Designing a minibinder against a CdiI immunity protein

The target was a CdiI immunity protein domain-containing protein from Planotetraspora, or possibly one domain of it.

Target sequence: MRPTQAFPILDSVEEHVRLECMDEVVGREALRIMEEVLCVVQAAPHDTSWTAYESWEAAVADLRDHVERLRRDDLTRLSDLRLLFAPTASLQELAISNGWTGHYMSLAERFDGLSLG

Starting binder: QRLKRMSLRDFMRFLRAALRRAKRFIRDFSPEEKREYKKRFKERMREYAERFGLSEEDKEEVEEEMDEFFEQMDRDDAYLNQ

Here is the predicted structure of the unmutated complex.
Amino acid sequence: MRPTQAFPILDSVEEHVRLECMDEVVGREALRIMEEVLCVVQAAPHDTSWTAYESWEAAVADLRDHVERLRRDDLTRLSDLRLLFAPTASLQELAISNGWTGHYMSLAERFDGLSLG
Amino acid sequence: QRLKRMSLRDFMRFLRAALRRAKRFIRDFSPEEKREYKKRFKERMREYAERFGLSEEDKEEVEEEMDEFFEQMDRDDAYLNQ
């Protein structure tokens, strides 16, 4: 089979492969975003008073859990992750309270660009 | 709360991005849920404007931007439901 030819049958196969690669790419990008979030949260001040988290330690633990799940391709908490990135939710509050608002908005734009929904 | 000051230009960039994200987030909410979310969103943005040190004149511009955006959103919703 010559995969570089744009025939109808090859188009169908190429579409299936593209869908699988998109899922892998989306998962890797989500992981990179969350690793950056975890990094900046740990480097910035620890004010969680405007968030739903009971403490900075709880926030970090939750973020680590998301990162660990993404590393093993566990998407069972993906809806929770979408809620974390919801406008006016805890990640935005963390960023605003701790001085990384611009960085957060860049990460949020990247997150919204994923084919997660 | 001690937040560094933000220019109106930078706040508007943040606000417009947040509004676009909010529109997508509540797309499938009921009309009542949308109304309550818009109310809470505006309250939160007013708090941010205060915490970032915007002038009263600038806060009025923020209010106008939000009102215009949500009115357009309501028009878009009415069109899609026809």

Every structure and binding effect described here came from computational prediction, not measurement.

Step 1. With the mutations A17Y and A18M, predicted affinity was lower, and the starting binder remained the working design. Both alanines, in the binder's first helix, had lightly touched target Met105, and Ala18 also grazed target Pro87. The variant could not be placed reliably, so crowding by the larger side chains was only a possibility.

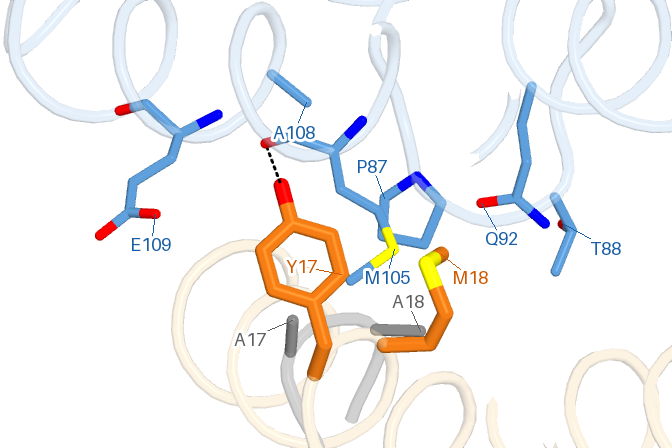
A17Y and A18M near target Pro87 and Met105, with old side chains gray, new ones orange and target residues blue. In every panel, a dashed line is a polar contact in that particular model; a bond that most other predictions lack is treated as absent in the text.

Step 2. L3I and A22Y left predicted affinity about the same and were not kept. In the binder's opening loop, Ile3 grazed target Ile96 much as leucine had. Tyr22 only brushed target Pro87, against which alanine had sat snugly, so the larger ring added no evident packing.

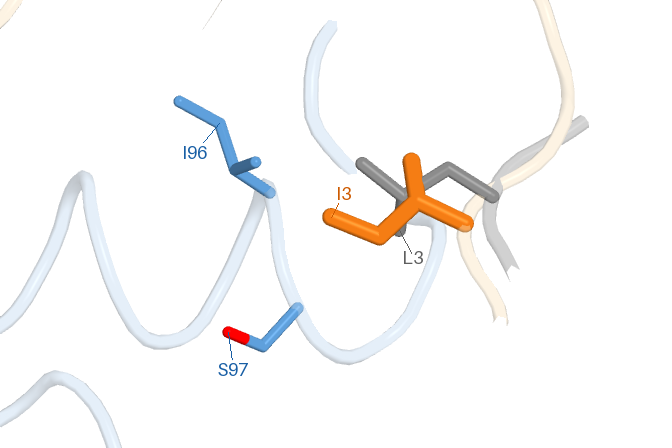
L3I beside target Ile96 and Ser97.

Step 3. L3W and R21V gave far lower predicted affinity and were discarded. Binder Leu3 had been peripheral, but Arg21, in the first helix, had hydrogen-bonded to the target's Phe85 backbone and Tyr104 and formed a salt bridge with Asp112. Valine can do none of this, a plausible cause, although tryptophan came with it and no dependable complex emerged.

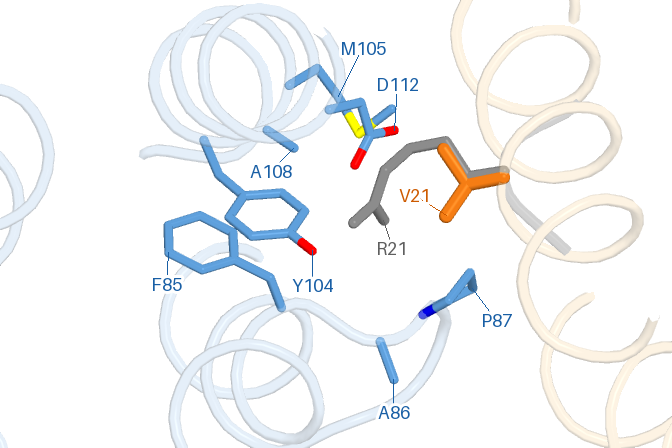
R21V overlaid on the earlier pose, with target Phe85, Tyr104 and Asp112.

Step 4. Predicted affinity was essentially unchanged by Y37H and Y48N, both in the binder's second helix, and the working design stood. His37 lost tyrosine's hydrogen bond to the target's Pro87 backbone. Asn48 lost the bond to target Glu93 but still lay against Ile96. Those bonds seemed dispensable, though contacts gained elsewhere, including binder Ala17 with target Met105, may have compensated.

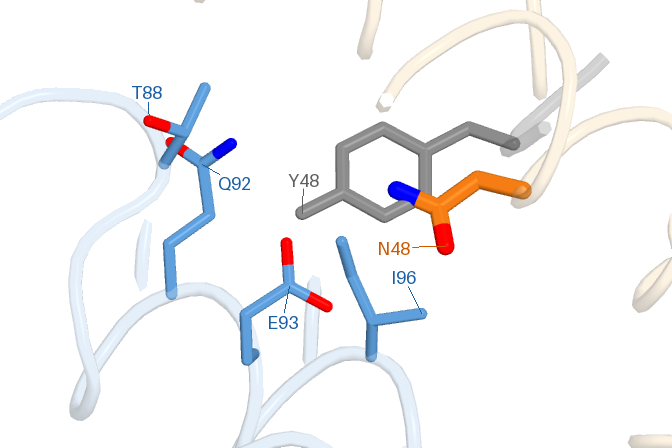
Y48N with target Glu93 and Ile96.

Step 5. R21Y and F52M made predicted affinity far lower and were dropped. Binder Phe52 had rested against target Ile96, and methionine kept its hydrophobic character. Tyrosine, however, lacked the positive charge that had paired binder Arg21 with target Asp112. That looked the likelier problem, but the variant's placement was too uncertain to show it.

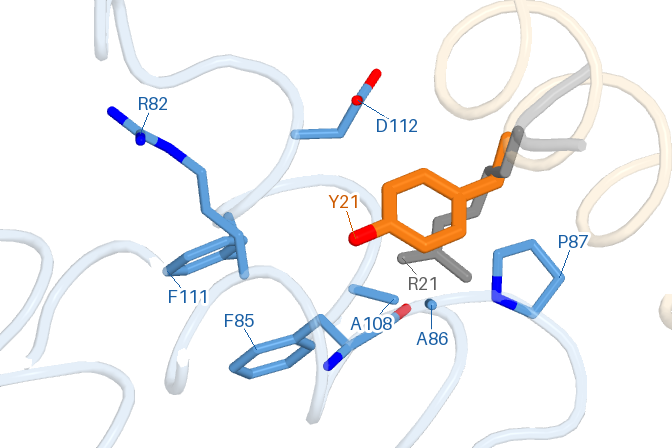
R21Y near target Phe85, Pro87 and Asp112.

Step 6. E47Q and F70W brought higher predicted affinity and entered the working design. In the binder's second helix, Glu47 had only grazed target Trp50, whereas Gln47 settled against it. A neutral amide may suit an aromatic face better than a carboxylate does. Binder position 70, in the third helix, made no lasting target contact before or after, so the contacts could not reveal its share.

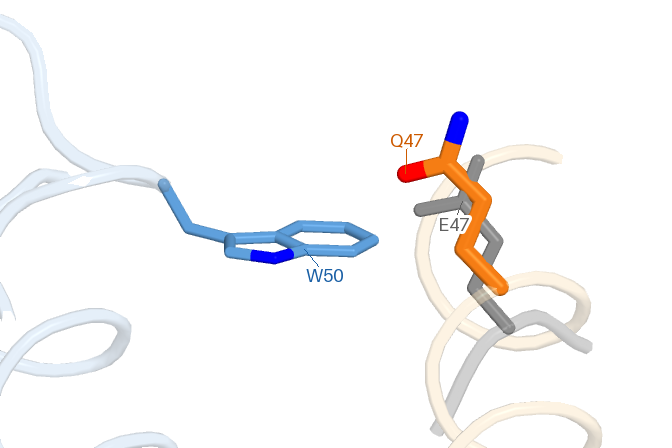
E47Q beside target Trp50.

Step 7. After R21K and Q47N, predicted affinity was far lower, and neither was retained. No credible binding arrangement was found. Lysine preserved the charge at binder position 21, but not the broad guanidinium group that can donate hydrogen bonds in several directions. The shorter Asn47 might also have fallen short of target Trp50.

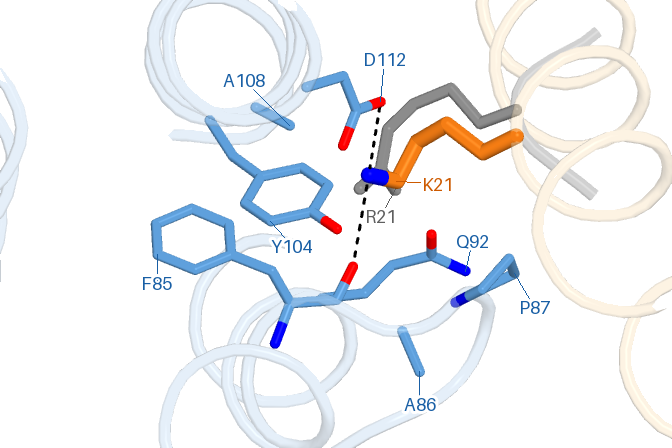
R21K with target Phe85, Tyr104 and Asp112.

Step 8. F14H and R51F were set aside, with far lower predicted affinity. Binder Phe14 had nestled among target Gln92, Ile96, Thr101 and Met105, a partly hydrophobic patch that probably suited the smaller, polar histidine less well. Binder Arg51 had lain against target Trp50 and bonded to Glu93 and Ser97, polar links that phenylalanine cannot make. Either loss could have mattered, and the new complex was unreliable.

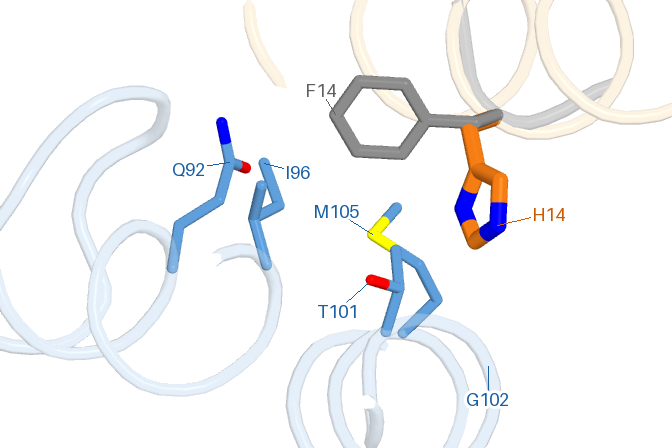
F14H overlaid on the earlier pose, with target Gln92, Ile96, Thr101 and Met105.

Step 9. Predicted affinity was higher with R40H and R44K, and both were carried forward. In the binder's second helix, Arg40 had made no consistent target contact, but His40 leaned on target Thr88 and hydrogen-bonded to it. Lys44 preserved arginine's contact with Thr88 and its salt bridge to target Glu93. The pair probably helped by adding a polar contact while keeping the charge pairing.

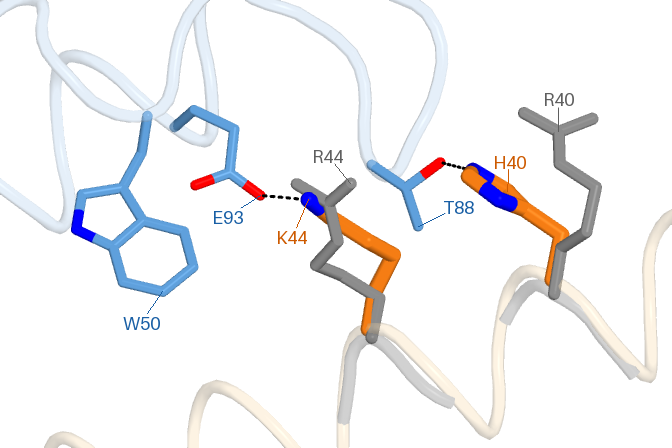
R44K and R40H with target Thr88 and Glu93.

Step 10. Y37L and K44S resulted in lower predicted affinity and were not adopted. Binder Leu37 touched target Ile9 in place of the bond to Pro87. Ser44 still met target Thr88 but, being short and neutral, lost the salt bridge to Glu93. That loss, along with binder His40 no longer resting against Thr88, may have explained the decline.

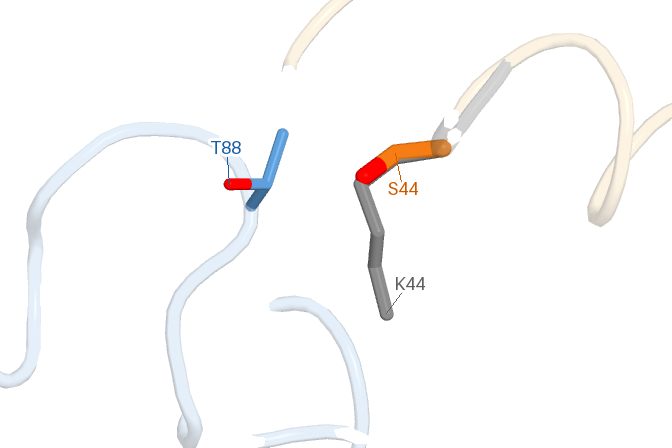
K44S beside target Thr88, with the old binder overlaid on the new pose.

Step 11. Q1N and Y37H made no real difference to predicted affinity, so the working design stayed. At the binder's tip, Gln1 had hydrogen-bonded to target Asp47, while the shorter Asn1 merely skimmed Trp50. His37 again gave up the bond to the target's Pro87 backbone. Neither bond appeared essential.

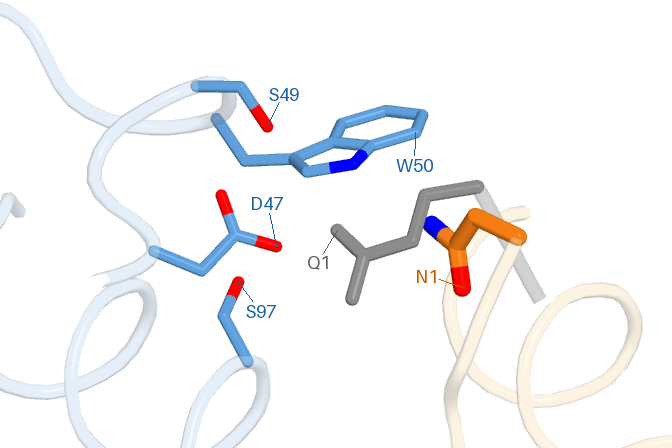
Q1N near target Asp47 and Trp50.

Step 12. Y37F and M45H joined the working design with higher predicted affinity. Without the hydroxyl, binder Phe37 lost its hydrogen bond and only brushed target Pro87. Nearby in the second helix, Met45 had grazed target Thr88 and Gln92, whereas His45 hydrogen-bonded to Gln92, replacing binder Tyr48 as its partner. Binder Ala17 and Arg21 also closed on target Met105, so several changes could have contributed.

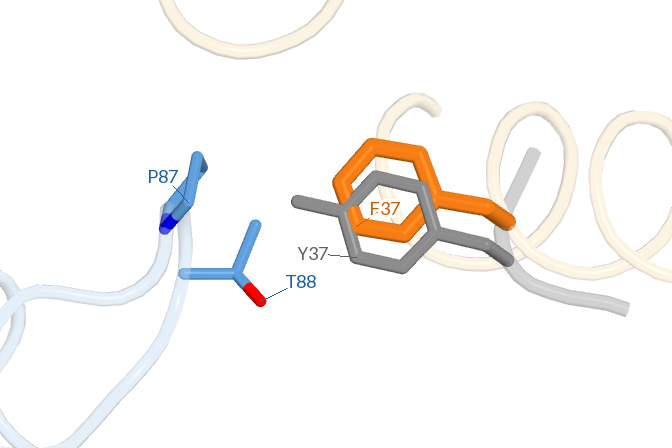
Y37F with target Pro87 and Thr88.

Step 13. Far lower predicted affinity followed F14T and F37V, and both were abandoned. Binder Thr14 retained only target Met105 from the patch that phenylalanine had covered. Val37 left target Pro87 for Phe7, and other binder residues met target Ile9 and Val13, suggesting a shifted pose. As in step 8, the large hydrophobic ring at position 14 may have been needed to seat the binder.

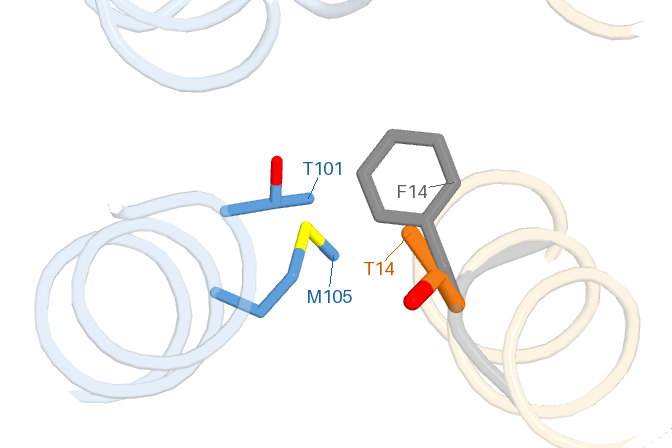
F14T with target Thr101 and Met105, the old binder overlaid on the new pose.

Step 14. For F25V and Y48V, predicted affinity was far lower, and the working design was unchanged. Binder Phe25 had covered target Ala86 and Pro87, but valine hardly reached Pro87. Val48 kept target Ile96 and lost Glu93. Asn48 had done likewise in step 4 without evident cost, which pointed toward the missing ring at position 25, though valine's poor fit to helices could have mattered at either site.

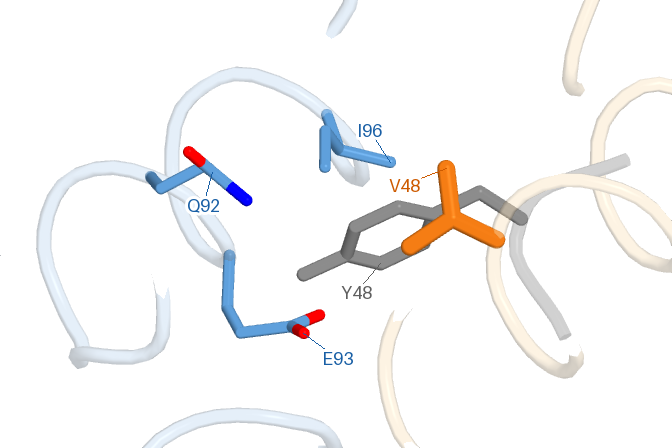
Y48V with target Glu93 and Ile96.

Step 15. R21L and H45S gave lower predicted affinity and were left behind. Binder Leu21 lay against target Ala108 and Asp112 but could not reproduce arginine's hydrogen bonds or salt bridge. Ser45 lost the bond to target Gln92, which binder Tyr48 took up again. Hydrophobic contact apparently did not make up for the polar links removed.

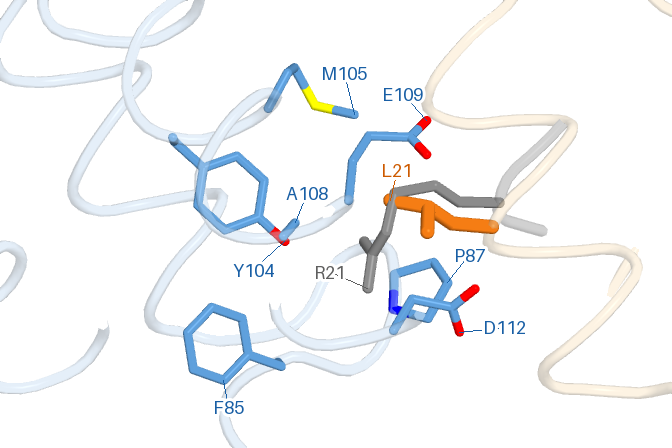
R21L with target Phe85, Tyr104, Ala108 and Asp112.

Step 16. With A18M and F52V, predicted affinity was higher, and both were kept. Binder Ala18 had only skimmed target Met105, whereas the long, flexible Met18 reached Gln92, Tyr104 and Met105, plausibly filling spare space. Val52 loosened the contact with target Ile96, while binder Lys4 and Met6 gained target Asn98 and Thr101. A18M had also appeared in step 1, so the decline there may have reflected Tyr17 or the different background.

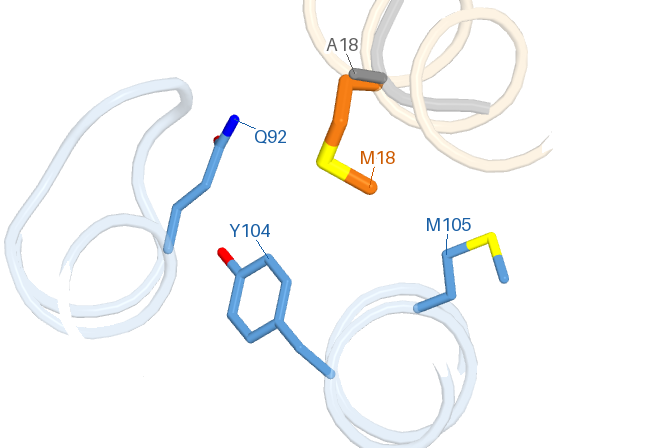
A18M with target Gln92, Tyr104 and Met105.

The best design overall came from step 16 and carried A18M, Y37F, R40H, R44K, M45H, E47Q, F52V and F70W. Its interface was modelled with confidence, and its predicted affinity was far higher than at the start.

Final binder: QRLKRMSLRDFMRFLRAMLRRAKRFIRDFSPEEKREFKKHFKEKHRQYAERVGLSEEDKEEVEEEMDEFWEQMDRDDAYLNQ

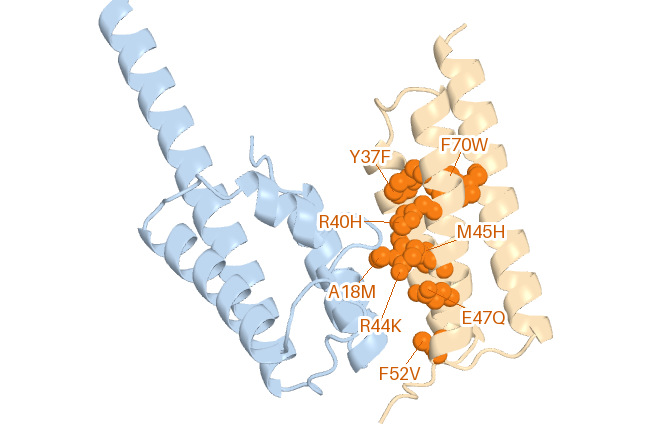
The whole final complex, with the target pale blue, the binder pale orange and side chains that differ from the start as orange spheres.

On the binder's first helix, the predictions favored arginine at 21, bridging the target's Phe85 backbone, Tyr104 and Asp112. They also favored hydrophobic side chains: phenylalanine at 14 against target Ile96 and Met105, methionine at 18 against Tyr104 and Met105, and phenylalanine at 25 over Ala86 and Pro87.

On the second helix, they favored histidines at 40 and 45 to hydrogen-bond with target Thr88 and Gln92, positive charges at 44 and 51 for Glu93, and neutral glutamine at 47 against Trp50. Position 37, beside target Pro87, accepted several aromatic rings.

The predictions argued against replacing binder Arg21, even with lysine, shrinking Phe14 or Phe25, removing the charge at 44 or 51, and placing a bulky ring at 17 or an aliphatic side chain at 37. Because mutations always came in pairs, each single-position preference remained an inference.